# Reading mutations in a minibinder against ribosomal protein uL11

The target is large ribosomal subunit protein uL11 from the dog, Canis lupus familiaris: MPPKFDPNEIKVVYLRCTGGEVGATSALAPKIGPLGLSPKKVGDDIAKATGDWKGLRITVKLTIQNRQAQIEVVPSASALIIKALKEPPRDRKKQKNIKHSGNITFDEIVNIARQMRHRSLARELSGTIKEILGTAQSVGCNVDGRHPHDIIDDINSGAVECPAS

The starting design is an 81-residue minibinder: GRYSRRRIYRYYYKYMRLLERMFRRLDRMLDADGDAPRDPELRAALHRYSDLLDAFYDWFDKYEAGDPGADAALDEVIRLA

Modelled complex:
Amino acid sequence: MPPKFDPNEIKVVYLRCTGGEVGATSALAPKIGPLGLSPKKVGDDIAKATGDWKGLRITVKLTIQNRQAQIEVVPSASALIIKALKEPPRDRKKQKNIKHSGNITFDEIVNIARQMRHRSLARELSGTIKEILGTAQSVGCNVDGRHPHDIIDDINSGAVECPAS
Amino acid sequence: GRYSRRRIYRYYYKYMRLLERMFRRLDRMLDADGDAPRDPELRAALHRYSDLLDAFYDWFDKYEAGDPGADAALDEVIRLA
Repeated sequence: MPPKFDPNEIKVVYLRCTGGEVGATSALAPKIGPLGLSPKKVGDDIAKATGDWKGLRITVKLTIQNRQAQIEVVPSASALIIKALKEPPRDRKKQKNIKHSGNITFDEIVNIARQMRHRSLARELSGTIKEILGTAQSVGCNVDGRHPHDIIDDINSGAVECPAS
Repeated sequence: GRYSRRRIYRYYYKYMRLLERMFRRLDRMLDADGDAPRDPELRAALHRYSDLLDAFYDWFDKYEAGDPGADAALDEVIRLA
């Protein structure tokens, strides 16, 4: 079905998938096909573009013009945190203690906040940083070996200084 | 080619309608999350839709371009349907 396309029209579609997984993009075929795109080719391109996100649930943004798609990964805060935890601790104690599952640095939290800044309603980066720390708390990881809530308290009190940008 | 212009357009609309029915059914049955379904029959239906759609676009692109491979491409669409 070569649909009648305005070659200058730009369409943006957001799709959820598992990173690096071709099967997930095949399940998106009925959303891709009517846009004049090959589901097989776009699925292969998504799998390649999401290789760094293998196994993680992510959103991809397709920008479509003239039967060509540009693919951009749009990770959630939780996906960015989980990716930063590259090697969760091996826990031989039968691992009931989720609090030892991973640790990231405050610098990594700040970098994630910068990536998320445009999707945050916070007025300043420090607010976005606190949002990312809240997500880290929900994920169950530590930040600089501390509970994320303790760092939020230190930001609120002024004991920890956040960059302006 | 082997097919008259009138027959080519008849095939075009036949498979366009089939593909539309297939994608609407799949779209209703699939989660908005886009996860690969566990149901083997649903996975097979996705493969059939994707293969037929690719063949359909390949065929009509060749037909419009006057490519001598257009008749073989239509044969492949018919085989996959």

The site takes in the target's N-terminal M1, P2 and P3, a helical stretch rich in alanine, glycine and proline from S26 to P34, and the loop leading to P39 and K40, with R67 nearby. The binder faces it with helices 1 and 2. All structures and binding changes here are computed, and none is measured in a laboratory. Each mutant is compared with the parent sequence, meaning the best design up to that point.

## 1. D27Q+L46Y+L53N

Binder D27 grazes target P30 and K31, L46 lies against target S26, A27 and P30, and L53 meets target G33 and P39. What does D27Q+L46Y+L53N do to the interaction?

It is predicted to loosen it, and the parent sequence stays. No reliable pose emerges. Polar asparagine may suit the glycine and proline surface poorly, but the mutations cannot be judged separately.

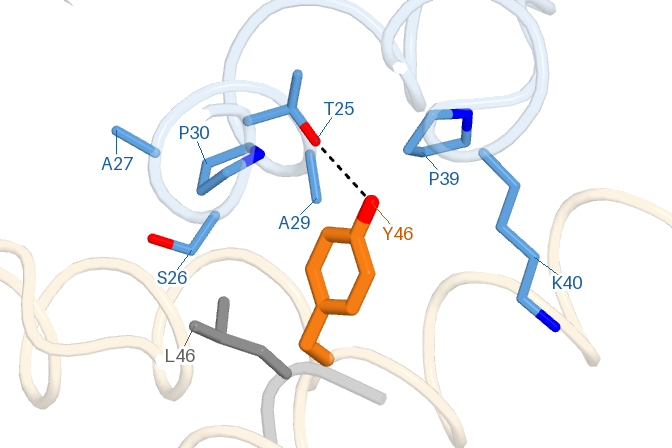
L46Y near target S26, A27 and P30, with the old side chain gray, the new one orange and target residues blue. Dashes in these pictures mark polar contacts in a single prediction; the description keeps to bonds found in a majority of the models.

## 2. Y12F

Binder Y12, in helix 1, rests on target P2. If only improvements are worth keeping, does Y12F qualify?

It does not, as predicted binding goes down. The binder's placement becomes uncertain although only a hydroxyl is removed, a result that the contact with target P2 does not explain.

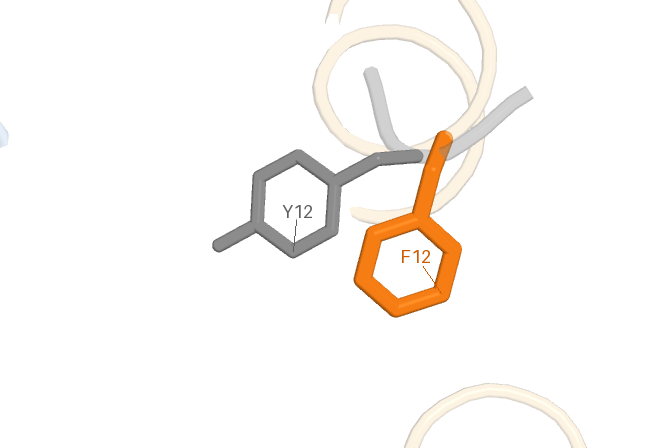
Y12F, with the old binder laid onto the new pose and no target residue near enough to draw.

## 3. D27W+D54W+D61Y

Binder D27 skims target P30 and K31, D54 hydrogen-bonds to target S38, and D61 forms a salt bridge with target R67. Could D27W+D54W+D61Y cost the binder some grip?

Yes, the modelled grip loosens, and the mutant is dropped. It has no dependable pose, perhaps because bulky aromatics replace carboxylates that had polar partners.

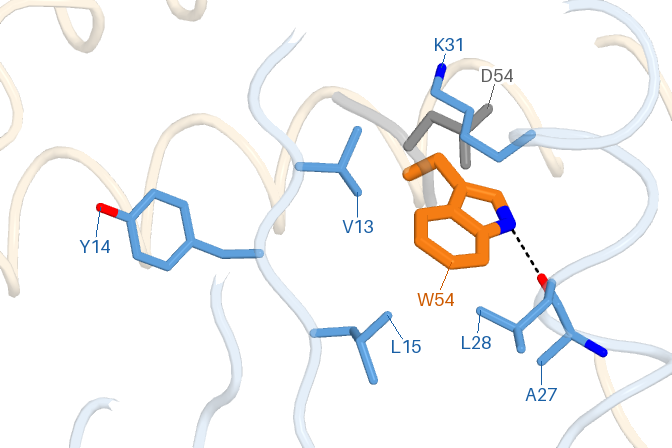
D54W, with the old binder laid onto the new pose, near target Y14, L28 and K31.

## 4. D35Q+L53F+D54Q

Binder loop residue D35 pairs with target R57, while L53 touches target G33 and P39 and D54 bonds to target S38. What is the expected effect of D35Q+L53F+D54Q?

It is expected to diminish binding, so the parent sequence stands. The pose is unresolved. Losing the acids may be responsible, which leaves phenylalanine's own effect unknown.

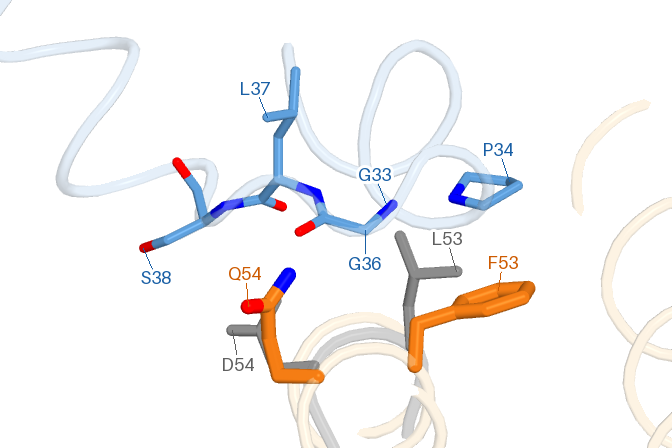
D54Q and L53F, with the old binder laid onto the new pose, near target G33, P34 and S38.

## 5. M16K+F23A+D27Q

In binder helix 1, M16 has no lasting target contact, F23 covers target P30 and P34, and D27 brushes target P30 and K31. Does binding survive M16K+F23A+D27Q intact?

Yes, and it is predicted to improve, making this the parent sequence. The pose shifts, with A23 and Q27 both on target P30. Binder Y9, Y12 and Y57 gain contacts with target M1, P3 and F5 respectively, although the salt bridge to target R57 goes. Less bulk or less charge beside target P30 may let the binder settle differently.

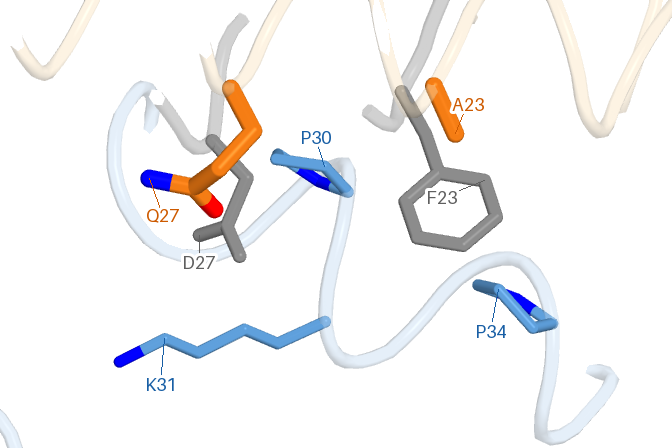
F23A and D27Q beside target P30, K31 and P34.

## 6. L30Q+L46R+Y63F

Binder L30 sits against target S26, A27 and P30, L46 touches target S26, and Y63 has no regular partner. What does L30Q+L46R+Y63F do to the interaction?

The computed interaction loosens, and these mutations are discarded. Q30 and R46 hydrogen-bond to the backbone of target A27 and S26 respectively, while binder Y57 loses its bond to target G33. The new bonds may not repay the loss of leucine packing, since polar groups must shed water to form them.

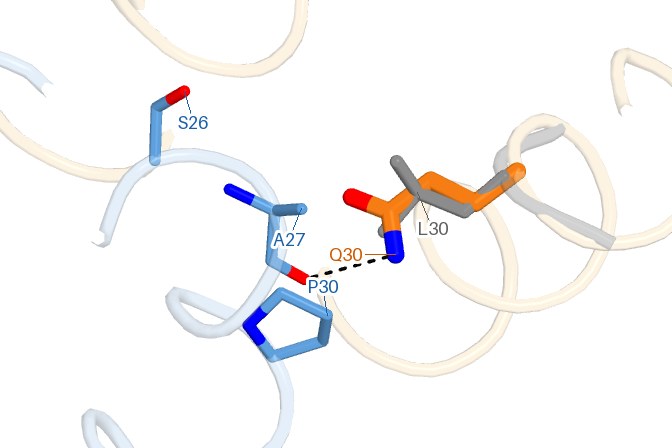
L30Q beside target S26, A27 and P30.

## 7. K16M

Binder K16 makes no persistent contact with the target. Does K16M, which restores the starting residue, qualify as an improvement?

No, predicted binding is about flat, and K16 stays. The methionine only grazes target P3. This suggests that the gain in mutant 5 comes mainly from F23A, D27Q or both.

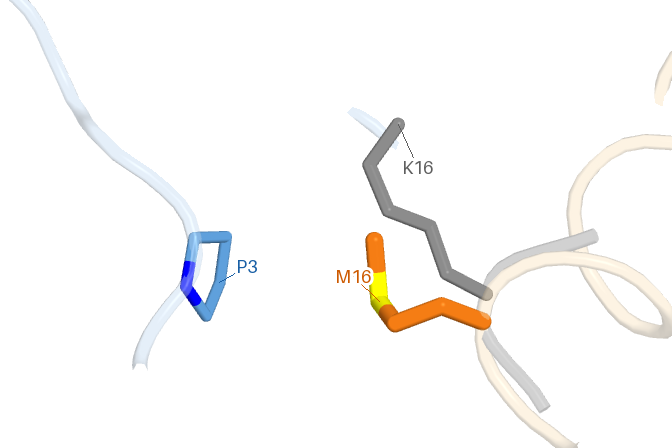
K16M near target P3.

## 8. P37Y+F60R+D61Q

Binder loop residue P37 lightly touches target S26, F60 leans on target P2, and D61 pairs with target R67. Could P37Y+F60R+D61Q cost some grip?

Yes, the predicted grip is far looser, and the parent sequence remains. No trustworthy pose forms. Removing the acid and adding a positive charge near target R67 could turn attraction into repulsion, and the ring against target P2 is also gone.

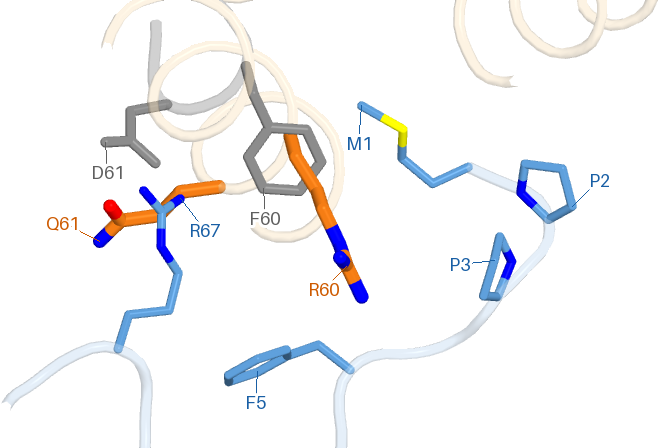
F60R and D61Q near target P2, F5 and R67.

## 9. Y9E+Y57N+F60Y

Binder Y9 engages target M1 and P2, Y57 touches target F5 and G36 and bonds to the G33 backbone, and F60 meets target P2. What effect is expected from Y9E+Y57N+F60Y?

Little or none is expected, so the parent sequence is kept. E9 still touches target P2, N57 hydrogen-bonds to target K4 and G36, and Y60 bonds to the target backbone at P2 and K4. These gains may offset packing lost elsewhere, including at target P3 and P30.

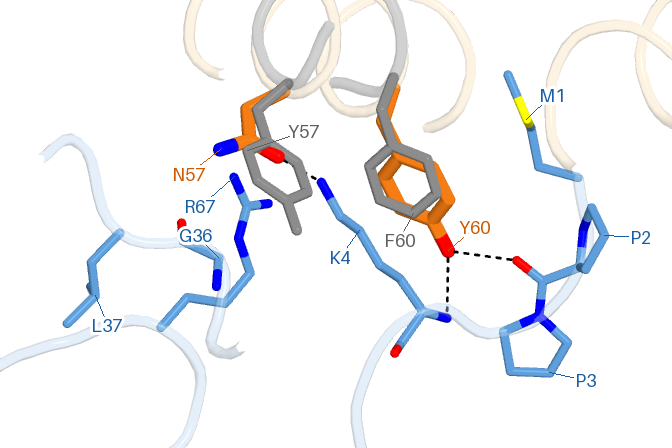
Y57N and F60Y among target P2, K4 and G36.

## 10. Y13D+L53S+Y57Q

Binder Y13 skims target M1 and P3, L53 rests on target G33 and P39, and Y57 contacts target F5, G33 and G36. Does binding survive Y13D+L53S+Y57Q intact?

No, it is predicted to weaken greatly, and the mutant is set aside. The binder cannot be placed with confidence. Smaller, polar side chains probably remove too much packing surface at once.

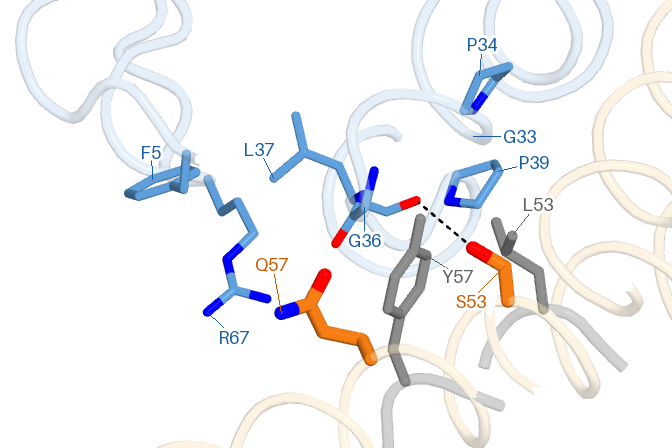
Y57Q and L53S near target F5, G33, G36 and P39.

## 11. Y9F+L53Q+Y63T

Binder Y9 touches target M1 and P2 and bonds to the M1 backbone, L53 lies on target G33 and P39, and Y63 lacks a stable contact. What does Y9F+L53Q+Y63T do to the interaction?

It loosens the modelled interaction sharply, and nothing is carried forward. There is no reliable pose. Every mutant so far with a polar residue at binder position 53 fares worse, suggesting a need for nonpolar surface there, though each carries other mutations.

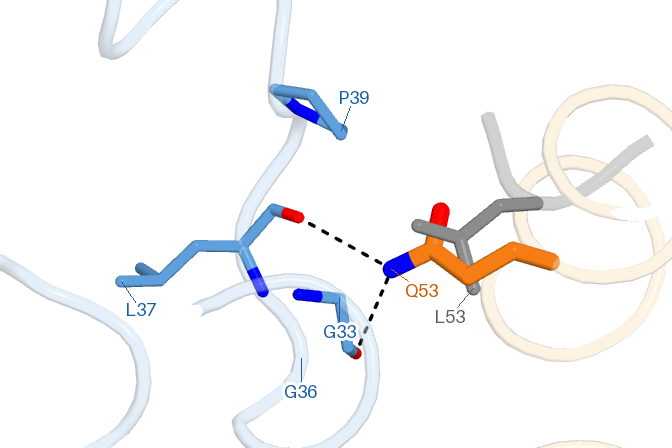
L53Q beside target G33, G36, L37 and P39.

## 12. L53W

Binder L53, in helix 2, sits against target G33 and P39. With room only for mutants that improve binding, does L53W qualify?

It does: predicted binding goes up, and W53 joins the parent sequence. Tryptophan keeps both contacts and adds target P34, while binder Y49 gains a hydrogen bond to the backbone of target P30. The broad indole probably fits well where glycine leaves the backbone exposed between proline rings.

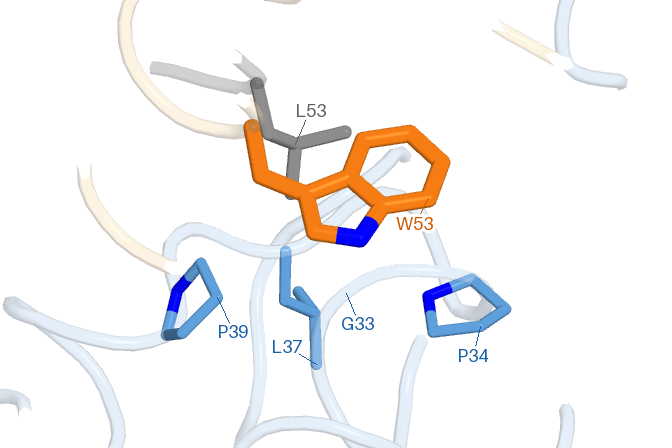
L53W beside target G33, P34, L37 and P39.

## 13. Y49V+S50E+D51E

Binder Y49 engages target A29 and P30, S50 bonds to the backbone of target A24 and touches P39, and D51 forms a salt bridge with target K40. Could Y49V+S50E+D51E cost some grip?

Yes, the computed grip loosens, leaving the parent sequence in place. V49 scarcely reaches target A29, E50 lies against target S26 and A29, and E51 has no steady partner. Lost ring packing, hydrogen bonds and charge pairing may all contribute. Keeping a negative charge does not guarantee keeping its salt bridge.

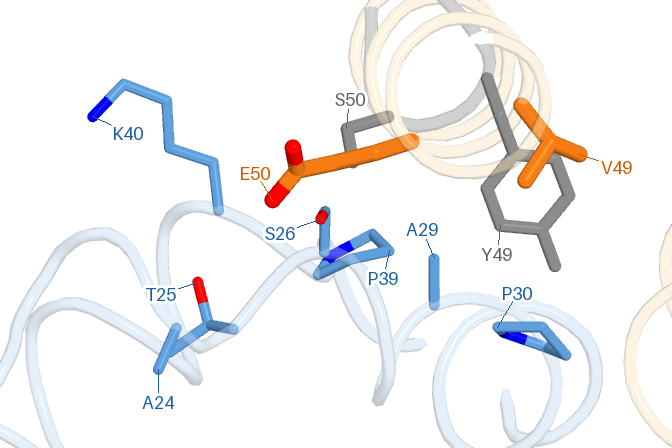
S50E and Y49V near target A24, S26, A29 and P30.

## 14. Y12W+L46Y+F60W

Binder Y12 covers target P2 and P3, L46 touches target T25 and P30, and F60 rests on target P2. What is the expected effect of Y12W+L46Y+F60W?

It is expected to enhance binding, and this becomes the parent sequence. In a shifted pose, the tryptophans keep those proline contacts, Y46 meets target S26 and A29, and binder Y13 bonds to the backbone of target M1. Larger rings may cover the prolines better, but no single mutation can take the credit. L46Y also appears in the unsuccessful mutant 1, so a combination's result need not apply to each member.

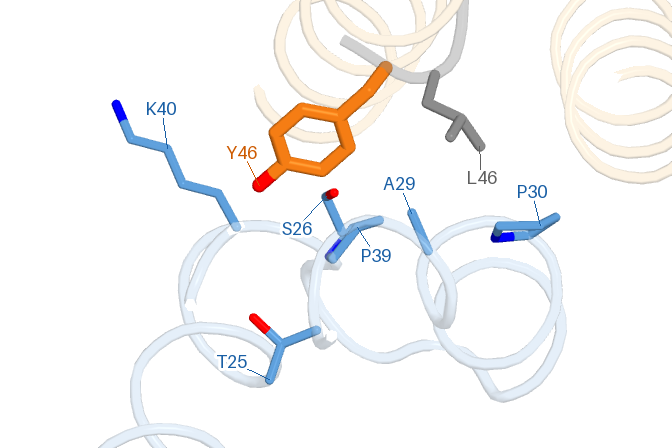
L46Y near target T25, S26, A29 and P30.

## 15. Q27I+Y46V+W60F

Binder Q27 lies on target P30, Y46 on target S26 and A29, and W60 on target P2. Does binding survive Q27I+Y46V+W60F intact?

No, predicted binding weakens, and the parent sequence is retained. The pose moves: I27 stays on target P30, V46 meets target T25, and F60 meets target P3 and F5. Binder Y9 and Y13 lose their packing against target M1. The smaller side chains at 46 and 60 may support the previous arrangement less well.

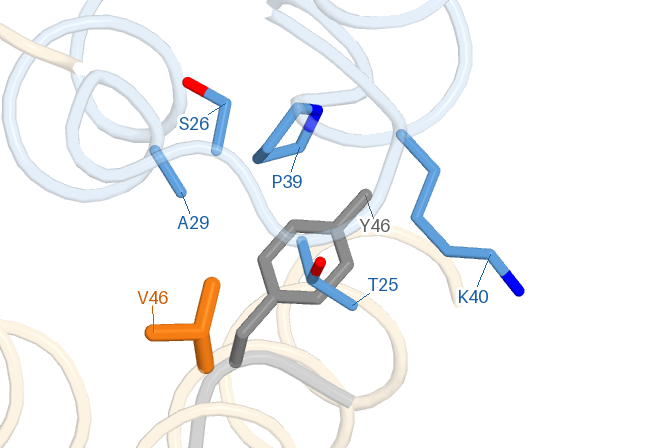
Y46V near target T25, S26 and A29.

## 16. S50E

Binder S50, in helix 2, only brushes target P39 and K40. What does S50E do to the interaction?

It is predicted to loosen it, so serine stays. E50 makes only glancing contact with target S26, A29 and P39, while binder Y46 loses target A29 and binder Y49 loses target P39. The longer, charged side chain probably disturbs its neighbours' packing, which also fits mutant 13.

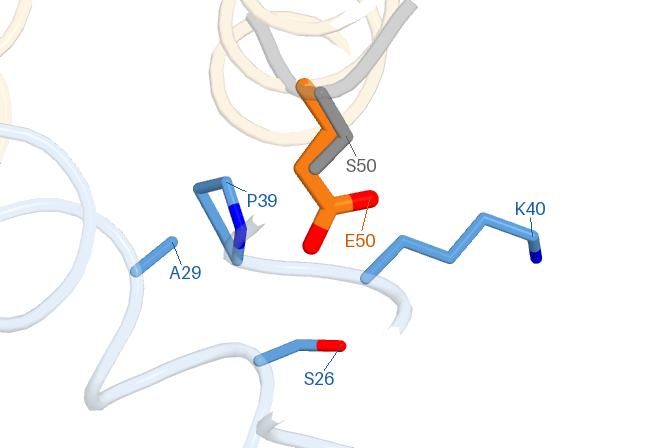
S50E among target S26, A29, P39 and K40.

## 17. Y46F+H47N+Y57W

Binder Y46 touches target S26 and A29, H47 has no consistent contact, and Y57 now just grazes target R67. Does Y46F+H47N+Y57W qualify as an improvement?

No, modelled binding is about level, and the parent sequence is unchanged. F46 keeps the tyrosine's contacts and adds target T25, and W57 lies against target F5 and R67. The hydroxyl at 46 seems dispensable in this combination, and the added contacts bring no clear benefit.

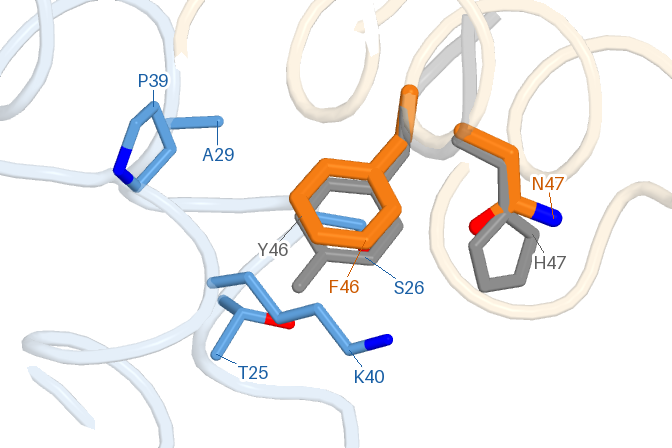
Y46F and H47N near target T25, S26 and A29.

## 18. Q27E

Binder Q27, in helix 1, rests against target P30. Could Q27E cost the binder some grip?

Yes, the predicted grip loosens slightly, and glutamine stays. E27 still touches target P30, but the pose shifts, with binder L30 leaving that proline and binder Y46 leaving target A29. A charge may be less welcome than a neutral amide beside this nonpolar ring.

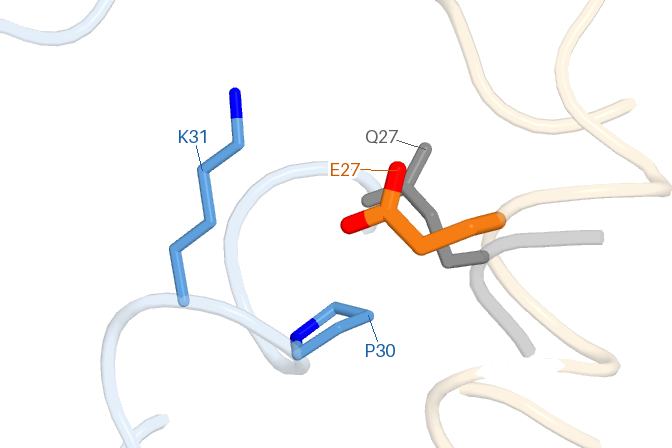
Q27E beside target P30 and K31.

## The best design and what the target wants

The best design overall is mutant 14: GRYSRRRIYRYWYKYKRLLERMARRLQRMLDADGDAPRDPELRAAYHRYSDLWDAFYDWWDKYEAGDPGADAALDEVIRLA

It carries Y12W+M16K+F23A+D27Q+L46Y+L53W+F60W. Its predicted binding is far better than that of the starting design, and the modelled interface is moderately confident.

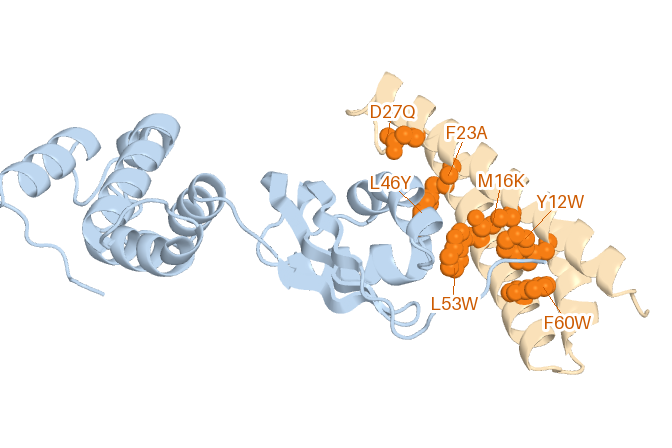
The whole final complex, with the target pale blue, the binder pale orange and side chains that differ from the start as orange spheres.

The predictions favor broad aromatic side chains against the target's prolines and exposed backbone. The clearest case is binder W53, which helps as a single mutation and ends up spanning target G33 and G36 through P39, with a hydrogen bond to the G33 backbone. Binder Y9, W12, Y13 and W60 gather around target M1 to P3, while binder Y46 and Y49 together cover target S26, A29 and P39. Support for these other rings comes mostly from combined mutations.

Around target P30, the predictions favor uncharged residues: binder A23, L26, Q27 and L30. They also favor small serine over glutamate at binder position 50. The best design keeps binder D54 for its hydrogen bond to target S38 and binder D61 for its salt bridge with target R67, whereas positions 16 and 57 appear more tolerant.

On the same evidence, the binder mutations to avoid are Y12F, S50E and, more mildly, Q27E. Polar residues at 53, valine in place of the rings at 46 or 49, and loss of the acids at 54 or 61 also accompany weaker predicted binding, though each is seen only alongside other mutations.